The binder covers a sheet of strands on the ribonuclease E inhibitor RraB from Citromicrobium bathyomarinum, a surface that mixes aromatic and charged residues, along with a neighboring helix and loop. It is a 93-residue minibinder that makes contact mainly through helix 2, helix 4 and its C-terminal tail. All structures and binding outcomes here are computed predictions, not measurements.

Target sequence: MSVSDERLAAEWATDDEVLRSLASNGDQPEIVRSVDVSFIGDQHQLEALAKDFQADGFELAYWSETDAGEPWLFLKRIQKSDRATIHSMTRRCLQAAEEFGVEHDGWGCMAHNANGPIDNENPA

Starting binder: SLRERYRRNGFRDPEFQKYLDDVARHAAVEIFREYPDRSELEEPTFRRIFGSRVFELLREGGFVENPEDLSEEDWAVIRSLANQWLNYIPPQR

Modelled complex:
């Protein structure tokens, strides 16, 4: 359960890159939205991680597999995309990856504004 | 069961709507894995592939058999989801 300051700083820098990309798409970080996190590893450990993450408000989104056939877990939570919330989330994910012996594979979401998910100008 | 709820209420069912959001996410993640350089993915191409993939996932789940099993209103929902998920940033960055 030991995540080094260097590893955390590196992951937070990656978070900031995603946050800049969201901002360039018009994202308003105070708007709640579904945020996804993913993990790759042993099926049994990922199931235990998913159960542990329920206490933090995460739900199962779906299961997939990597090209090498490794189990790939996606969890989702309704939250804001502000920097403090995302940084806290990433710390929690890295700690869990160490605890359960799995790999944290990042996070994602859709950009949102006051009208909901930002869609490209597109007639239906 | 979810299929029973779908038979009764279709796309309006709240539990099916949650499932449909997960189907949409699944489709979007698959597409963006195939197009890691987003500049190569034109919006009309994304919408077409997304709609096709959502339909296939619904068929695989036993909700529909053919495209005409979905009403025009249902397809409009799928097109609206495509417009939203086009800007999705998937995990794996």
């Amino acid at each position: 359960m030991s995540v080094s300051d260097e590893r955390l700083a590196a992951e937070w820098a990656t978070d900031d890159e995603v946050l800049r990309s969201l901002a360039s798409n018009g994202d308003q970080p105070e708007i709640v939205r579904s945020v996804d996190v993913s993990f790759i590893g042993d099926q049994h450990q990922l199931e235990a991680l998913a159960k542990d993450f329920q206490a933090d408000g995460f739900e199962l989104a779906y299961w997939s597999e990597t090209d090498a056939g490794e189990p790939w877990l996606f969890l989702k939570r309704i939250q804001k995309s502000d920097r403090a919330t995302i940084h806290s989330m990433t710390r929690r994910c890295l700690q869990a990856a160490e605890e359960f012996g799995v790999e944290h594979d990042g996070w994602g979401c859709m950009a949102h504004n006051a009208n909901g998910p930002i869609d490209n100008e597109n007639p239906a | 069961s979810l299929r029973e709820r779908y038979r009764r209420n279709g796309f309006r069912d709240p539990e099916f709507q949650k499932y449909l959001d997960d189907v949409a996410r699944h489709a979007a993640v698959e597409i963006f894995r195939e197009y890691p350089d987003r500049s190569e993915l034109e919006e009309p191409t994304f919408r077409r592939i997304f709609g096709s993939r959502v339909f296939e996932l619904l068929r695989e789940g036993g909700f529909v058999e053919n495209p005409e099993d979905l009403s025009e209103e249902d397809w409009a929902v799928i097109r609206s989801l495509a417009n939203q998920w086009l800007n999705y940033i998937p995990p794996q960055r």

Each mutant is built on and compared with the template, the best design so far.

## Mutant 1: Helix 2 and the tail

D22E/R25N/I89L/R93W renders the binder far less potent in the prediction. In the template, D22 and R25 form salt bridges with target K76 and D36, and I89 rests on target V18 and L22. The mutant cannot be placed reliably, so no single substitution can be blamed.

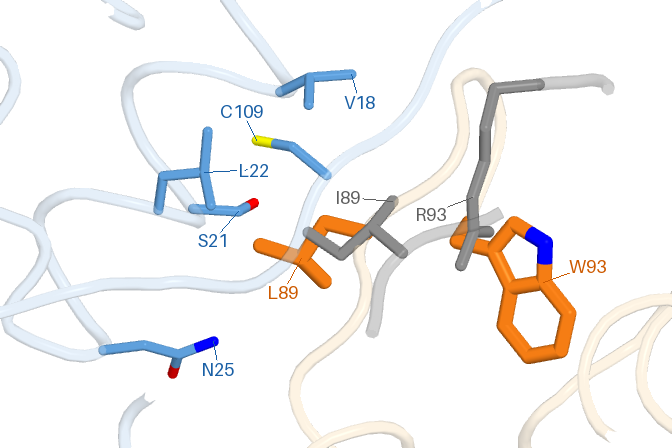
I89L and R93W near target V18, L22 and C109, with old side chains gray, new ones orange and target residues blue. The close-ups each come from a single predicted structure, whose polar contacts are dashed; a bond that most other predictions lack is treated as absent in the text.

## Mutant 2: Helix 4 and the tail

N83F/L86M/N87S/I89L is expected to lower affinity sharply. The original helix 4 residues meet a target loop, where N87 hydrogen-bonds to target N120 and the I118 backbone. The mutant's binding mode is too uncertain to interpret.

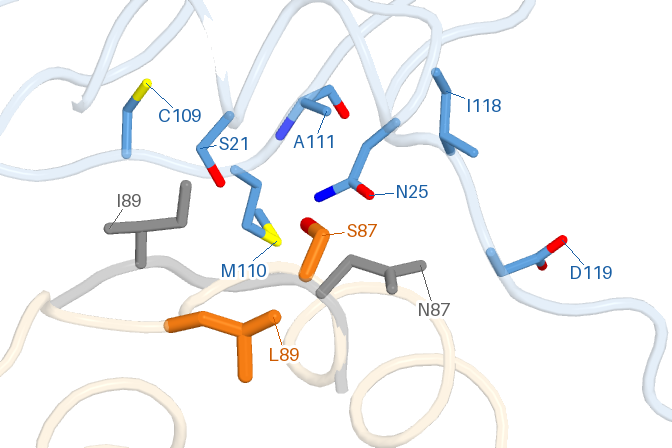
N87S and I89L, overlaid on the template's pose, near target C109 and I118.

## Mutant 3: Position 92

Q92M is predicted to be highly favorable for binding. The tail glutamine makes a backbone hydrogen bond with target D105, whereas methionine lies against target W72. A flexible nonpolar chain suits a broad aromatic ring, which probably explains the gain. This mutant becomes the template.

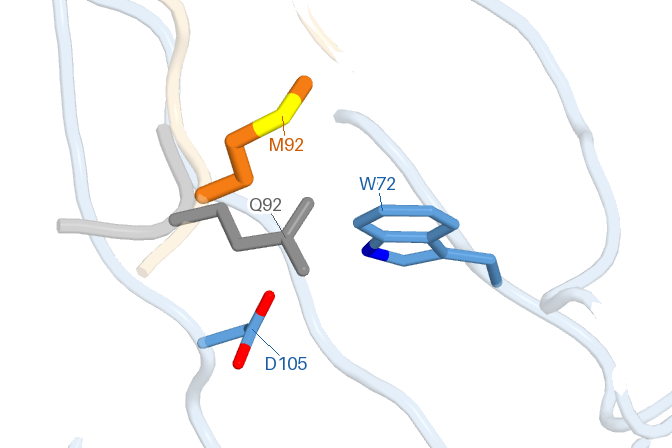
Q92M beside target W72 and D105.

## Mutant 4: Position 89

Swapped into the template, I89M severely impairs modelled binding. Methionine still touches target V18 and L22 and keeps the backbone bond to target C109, but leaves target G108, while helix 2 loses some packing. Isoleucine's branch near the backbone may hold the tail in a shape that methionine does not.

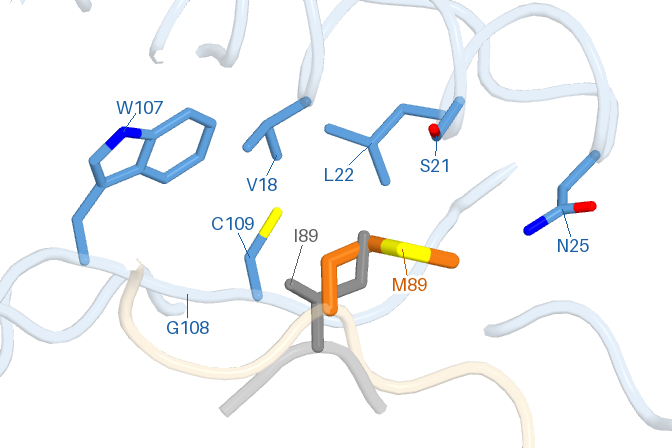
I89M among target V18, L22, G108 and C109.

## Mutant 5: Position 22

D22W appears to have little effect on predicted binding. This helix 2 position trades its salt bridge with target K76 for packing against target Y62, plausibly an even exchange. The template keeps D22.

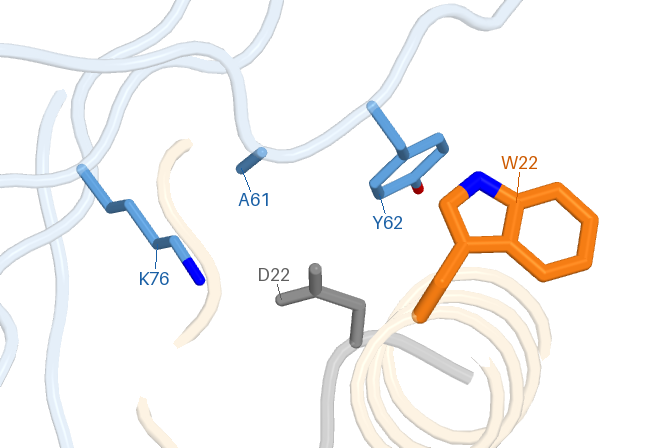
D22W near target A61, Y62 and K76.

## Mutant 6: Helices 2 and 4 and the tail

Computed binding strength for D22N/R25K/N83T/I89S seems far lower than for the template. Small, polar serine is probably a poor partner for nonpolar target V18 and L22, but no dependable complex emerges to support that reading.

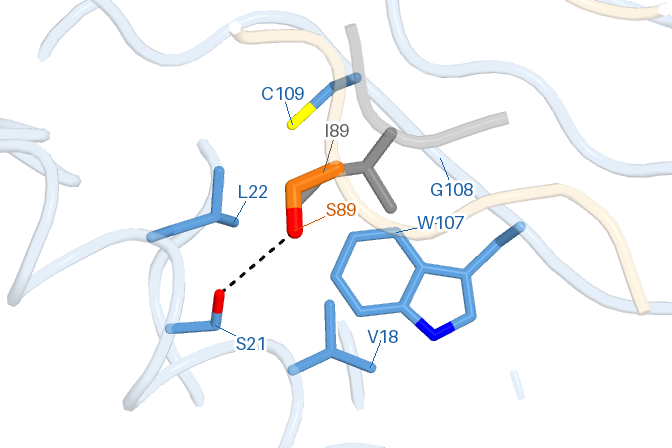
I89S near target V18, L22 and G108.

## Mutant 7: Helices 3 and 4 and the tail

E43K/N87L/Y88F/R93M renders the binder much less potent in the model. It removes the groups through which E43 and N87 hydrogen-bond to target N120, Y88 bonds to target D36, and R93 pairs with target E11. With no credible placement for the mutant, the decisive loss is unknown.

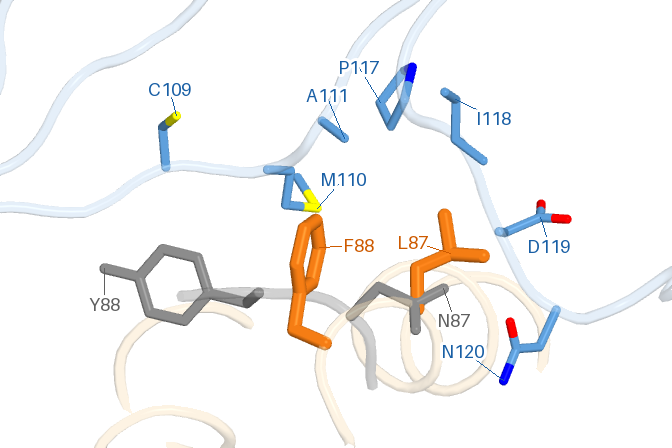
N87L and Y88F, overlaid on the template's pose, near target M110 and N120.

## Mutant 8: Helices 2 and 3 and the tail

D22S/R25F/E43K/M92D is expected to lower affinity. Helix 2 gives up its salt bridges to target K76 and D36, although F25 settles against target Y62 and F74. K43 only grazes target N120, and D92 loses target W72. That last loss fits the earlier benefit of methionine, but is not isolated here.

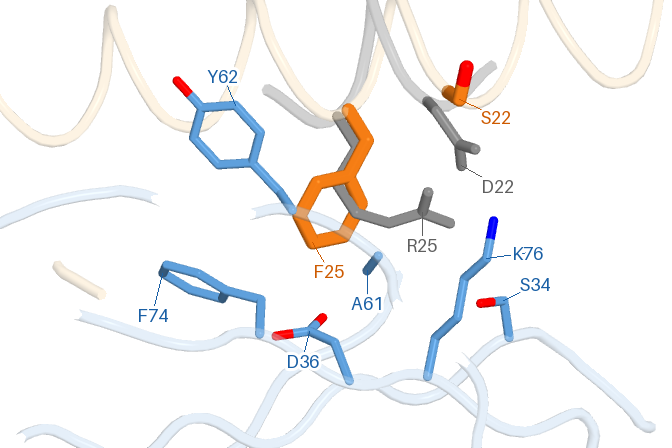
R25F and D22S near target D36, Y62, F74 and K76.

## Mutant 9: Helix 2 and the tail

R25E/R33G/I89L/P90K is predicted to be highly unfavorable. Reversing the charge at position 25 moves its salt bridge from target D36 to K76, and G33 forfeits the one with target D67. In the tail, L89 shifts toward target S21, and unchanged P91 loses its hydrogen bond to target S38. Either region could be responsible.

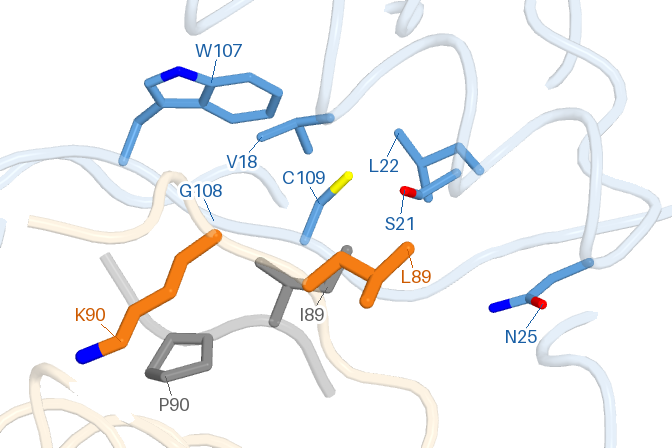
I89L and P90K near target S21, L22 and W107.

## Mutant 10: Helices 2 and 4

Introduced into the template, D22Y/R25Q/N83H/Q84R impairs computed binding. Y22 leans on target Y62 and Q25 hydrogen-bonds to target D36, while H83 and R84 stay against the target loop. The lost helix 2 salt bridges may contribute, although D22W loses one without harm.

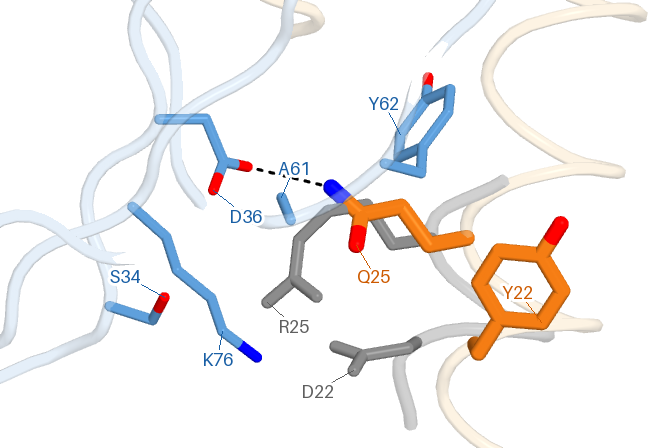
R25Q and D22Y near target D36, Y62 and K76.

## Mutant 11: Position 43

E43D appears to improve predicted binding. The shorter acid in helix 3 gives up a hydrogen bond to target N120 and meets target P123, as does binder L86. A better fit against this loop is possible, though the contacts do not clearly explain the gain. D43 joins the template.

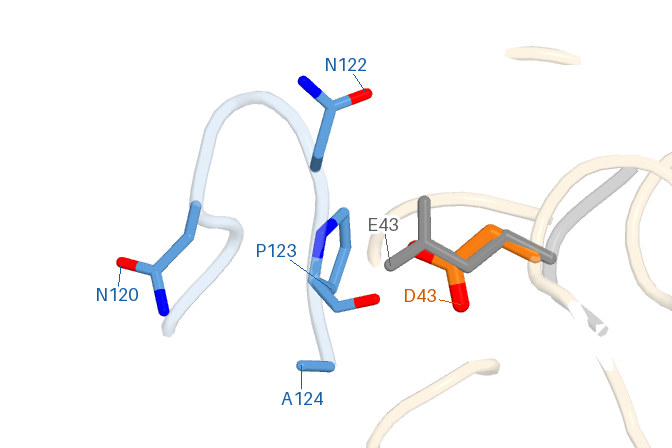
E43D beside target N120 and P123.

## Mutant 12: Helices 2 and 4 and a loop

Modelled binding strength for D22N/H26Q/L70F/W85F seems higher than for the template. N22 replaces the salt bridge with hydrogen bonds to target K76 and the A61 backbone, as an amide can both donate and accept. Q26 and F85 retain contact with target Y62 and M110 respectively, and F70 makes no lasting target contact. The credit cannot be divided, and all four substitutions are carried forward.

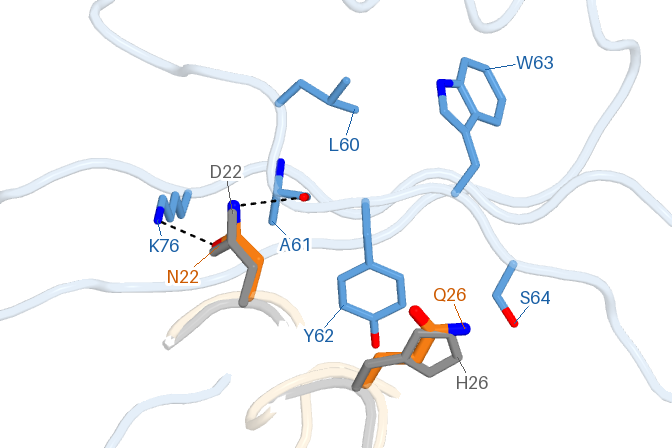
D22N and H26Q near target A61, Y62 and K76.

## Mutant 13: Position 25

R25M leaves the binder's predicted potency about the same. Arginine's polar links to target S34 and D36 give way to packing across target D36, A61, Y62 and F74. That packing, with relief from the like charge of target K76, may offset the loss. R25 stays.

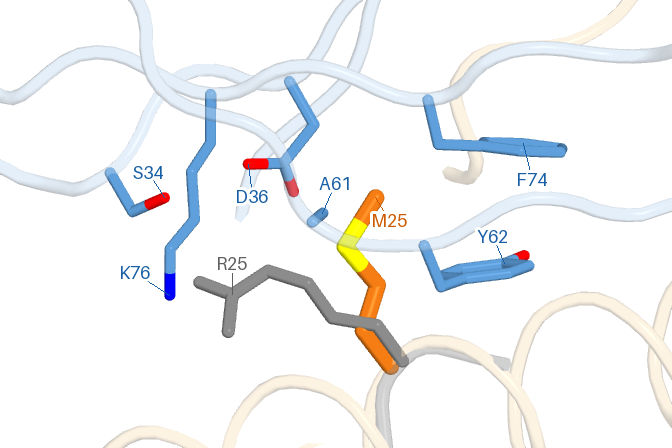
R25M among target D36, Y62, F74 and K76.

## Mutant 14: Position 90

P90T is expected to lower affinity greatly. Proline only brushes the target, while threonine gains a hydrogen bond to the target W107 backbone. However, binder I89 loses target G108, and binder P91 loses target D36 and V37. The rigid proline ring probably serves to position its neighbors.

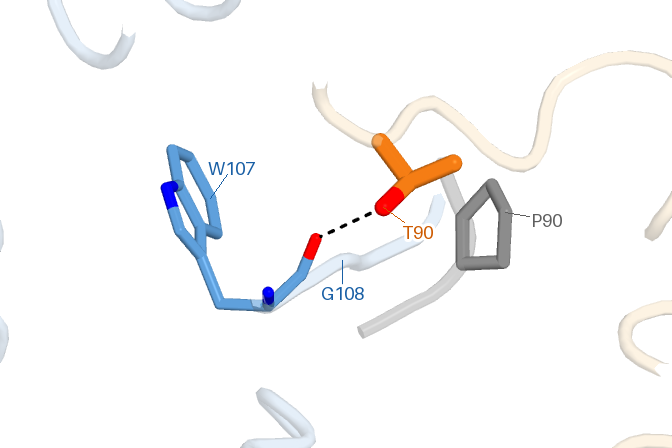
P90T near target W107 and G108, with the template overlaid on the new pose.

## Mutant 15: Position 87

N87R is predicted to be neutral for binding. The helix 4 asparagine's hydrogen bond to the target I118 backbone disappears, and arginine merely skims target N120, suggesting that the bond is dispensable. The template is unchanged.

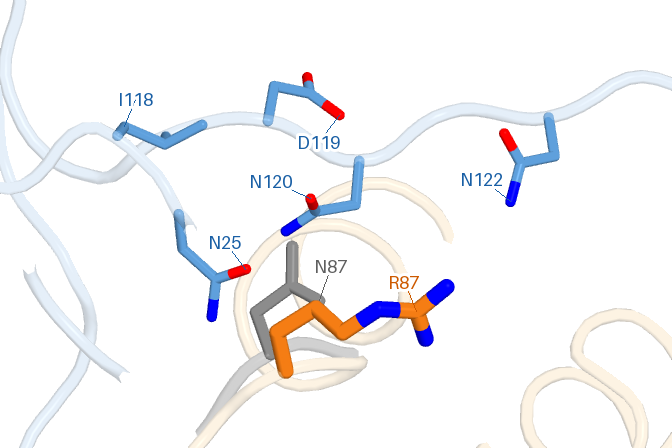
N87R near target I118 and N120.

## Mutant 16: Helices 2 and 3 and the tail

Placed in the template, N22I/R25N/R47K/P91H strongly impairs modelled binding. P91 nestles against target D36, V37, S38, F74 and W107, whereas histidine moves toward target T14 and V18, perhaps because it fits the sheet poorly. I22 and N25 also lose polar bonds, so the cause may be shared. Position 47 has no stable contact either way.

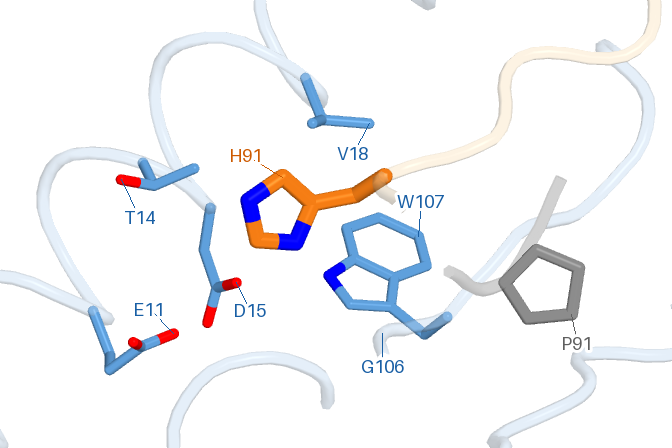
P91H near target T14, V18 and W107, with the template overlaid on the new pose.

## Mutant 17: Position 93

R93H appears to leave predicted binding essentially unchanged. The terminal residue loses its salt bridge with target E11, but escapes the like charge of target R7 and still hydrogen-bonds to target D105. These effects may balance, and R93 is retained.

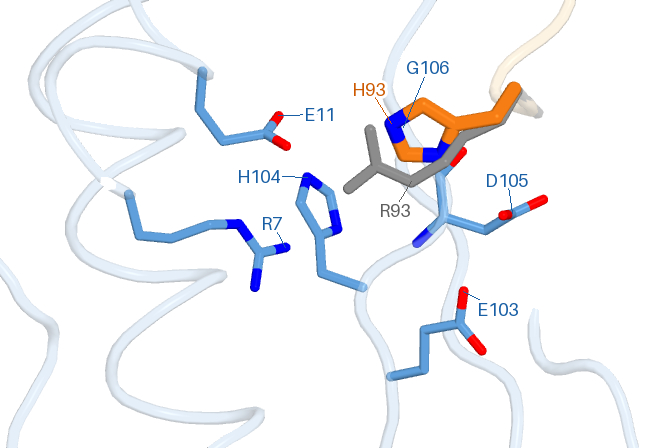
R93H near target R7, E11 and D105.

## Mutant 18: Position 89

Computed binding strength for I89V seems level with the template, which keeps I89. Valine no longer reaches target V18 and L22, but preserves contact with target G108 and the backbone bond to target C109. Set beside I89M, this suggests that branching near the backbone matters more than reach.

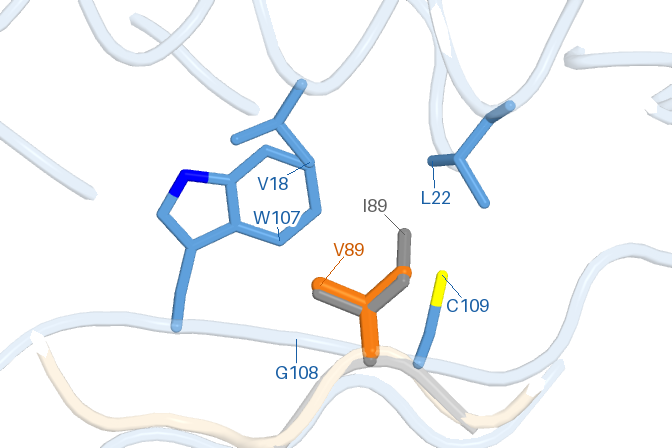
I89V near target V18, L22, G108 and C109.

## What this target wants

The best design is mutant 12, which carries D22N/H26Q/E43D/L70F/W85F/Q92M and is predicted to bind far better than the start.

Final binder: SLRERYRRNGFRDPEFQKYLDNVARQAAVEIFREYPDRSELEDPTFRRIFGSRVFELLREGGFVENPEDFSEEDWAVIRSLANQFLNYIPPMR

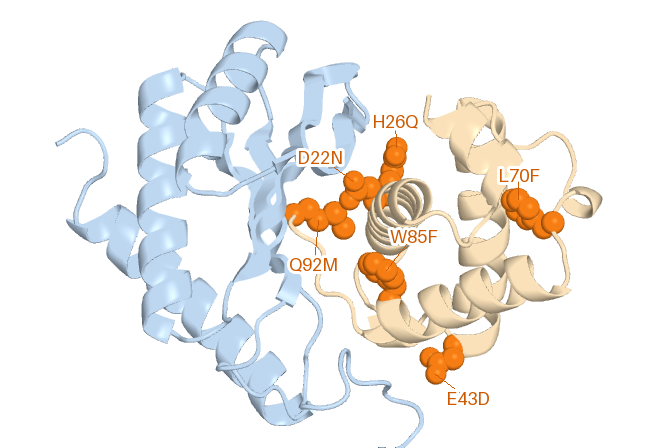
The final complex, with the target pale blue, the binder pale orange and substituted side chains as orange spheres.

The predictions favor a binder whose tail fits closely against the target sheet. That means isoleucine or valine at 89, proline at 90, and methionine at 92 against target W72. Binder Y88 and P91 also look worth keeping for their contacts, although each is changed only alongside other residues.

The helices appear more tolerant. Binder position 22 can use polar bonds to target K76 or aromatic packing on target Y62, and position 25 accepts arginine or methionine over target D36. Aspartate is preferred to glutamate at 43, and N22, Q26, F70 and F85 are favored as a group. There is also room for arginine at 87 and, at the tail's tip, histidine at 93.

The predictions argue against methionine at 89, threonine at 90, and replacing several polar contacts while also disturbing the tail. On this surface, preserving the tail's shape appears to be worth more than adding a hydrogen bond.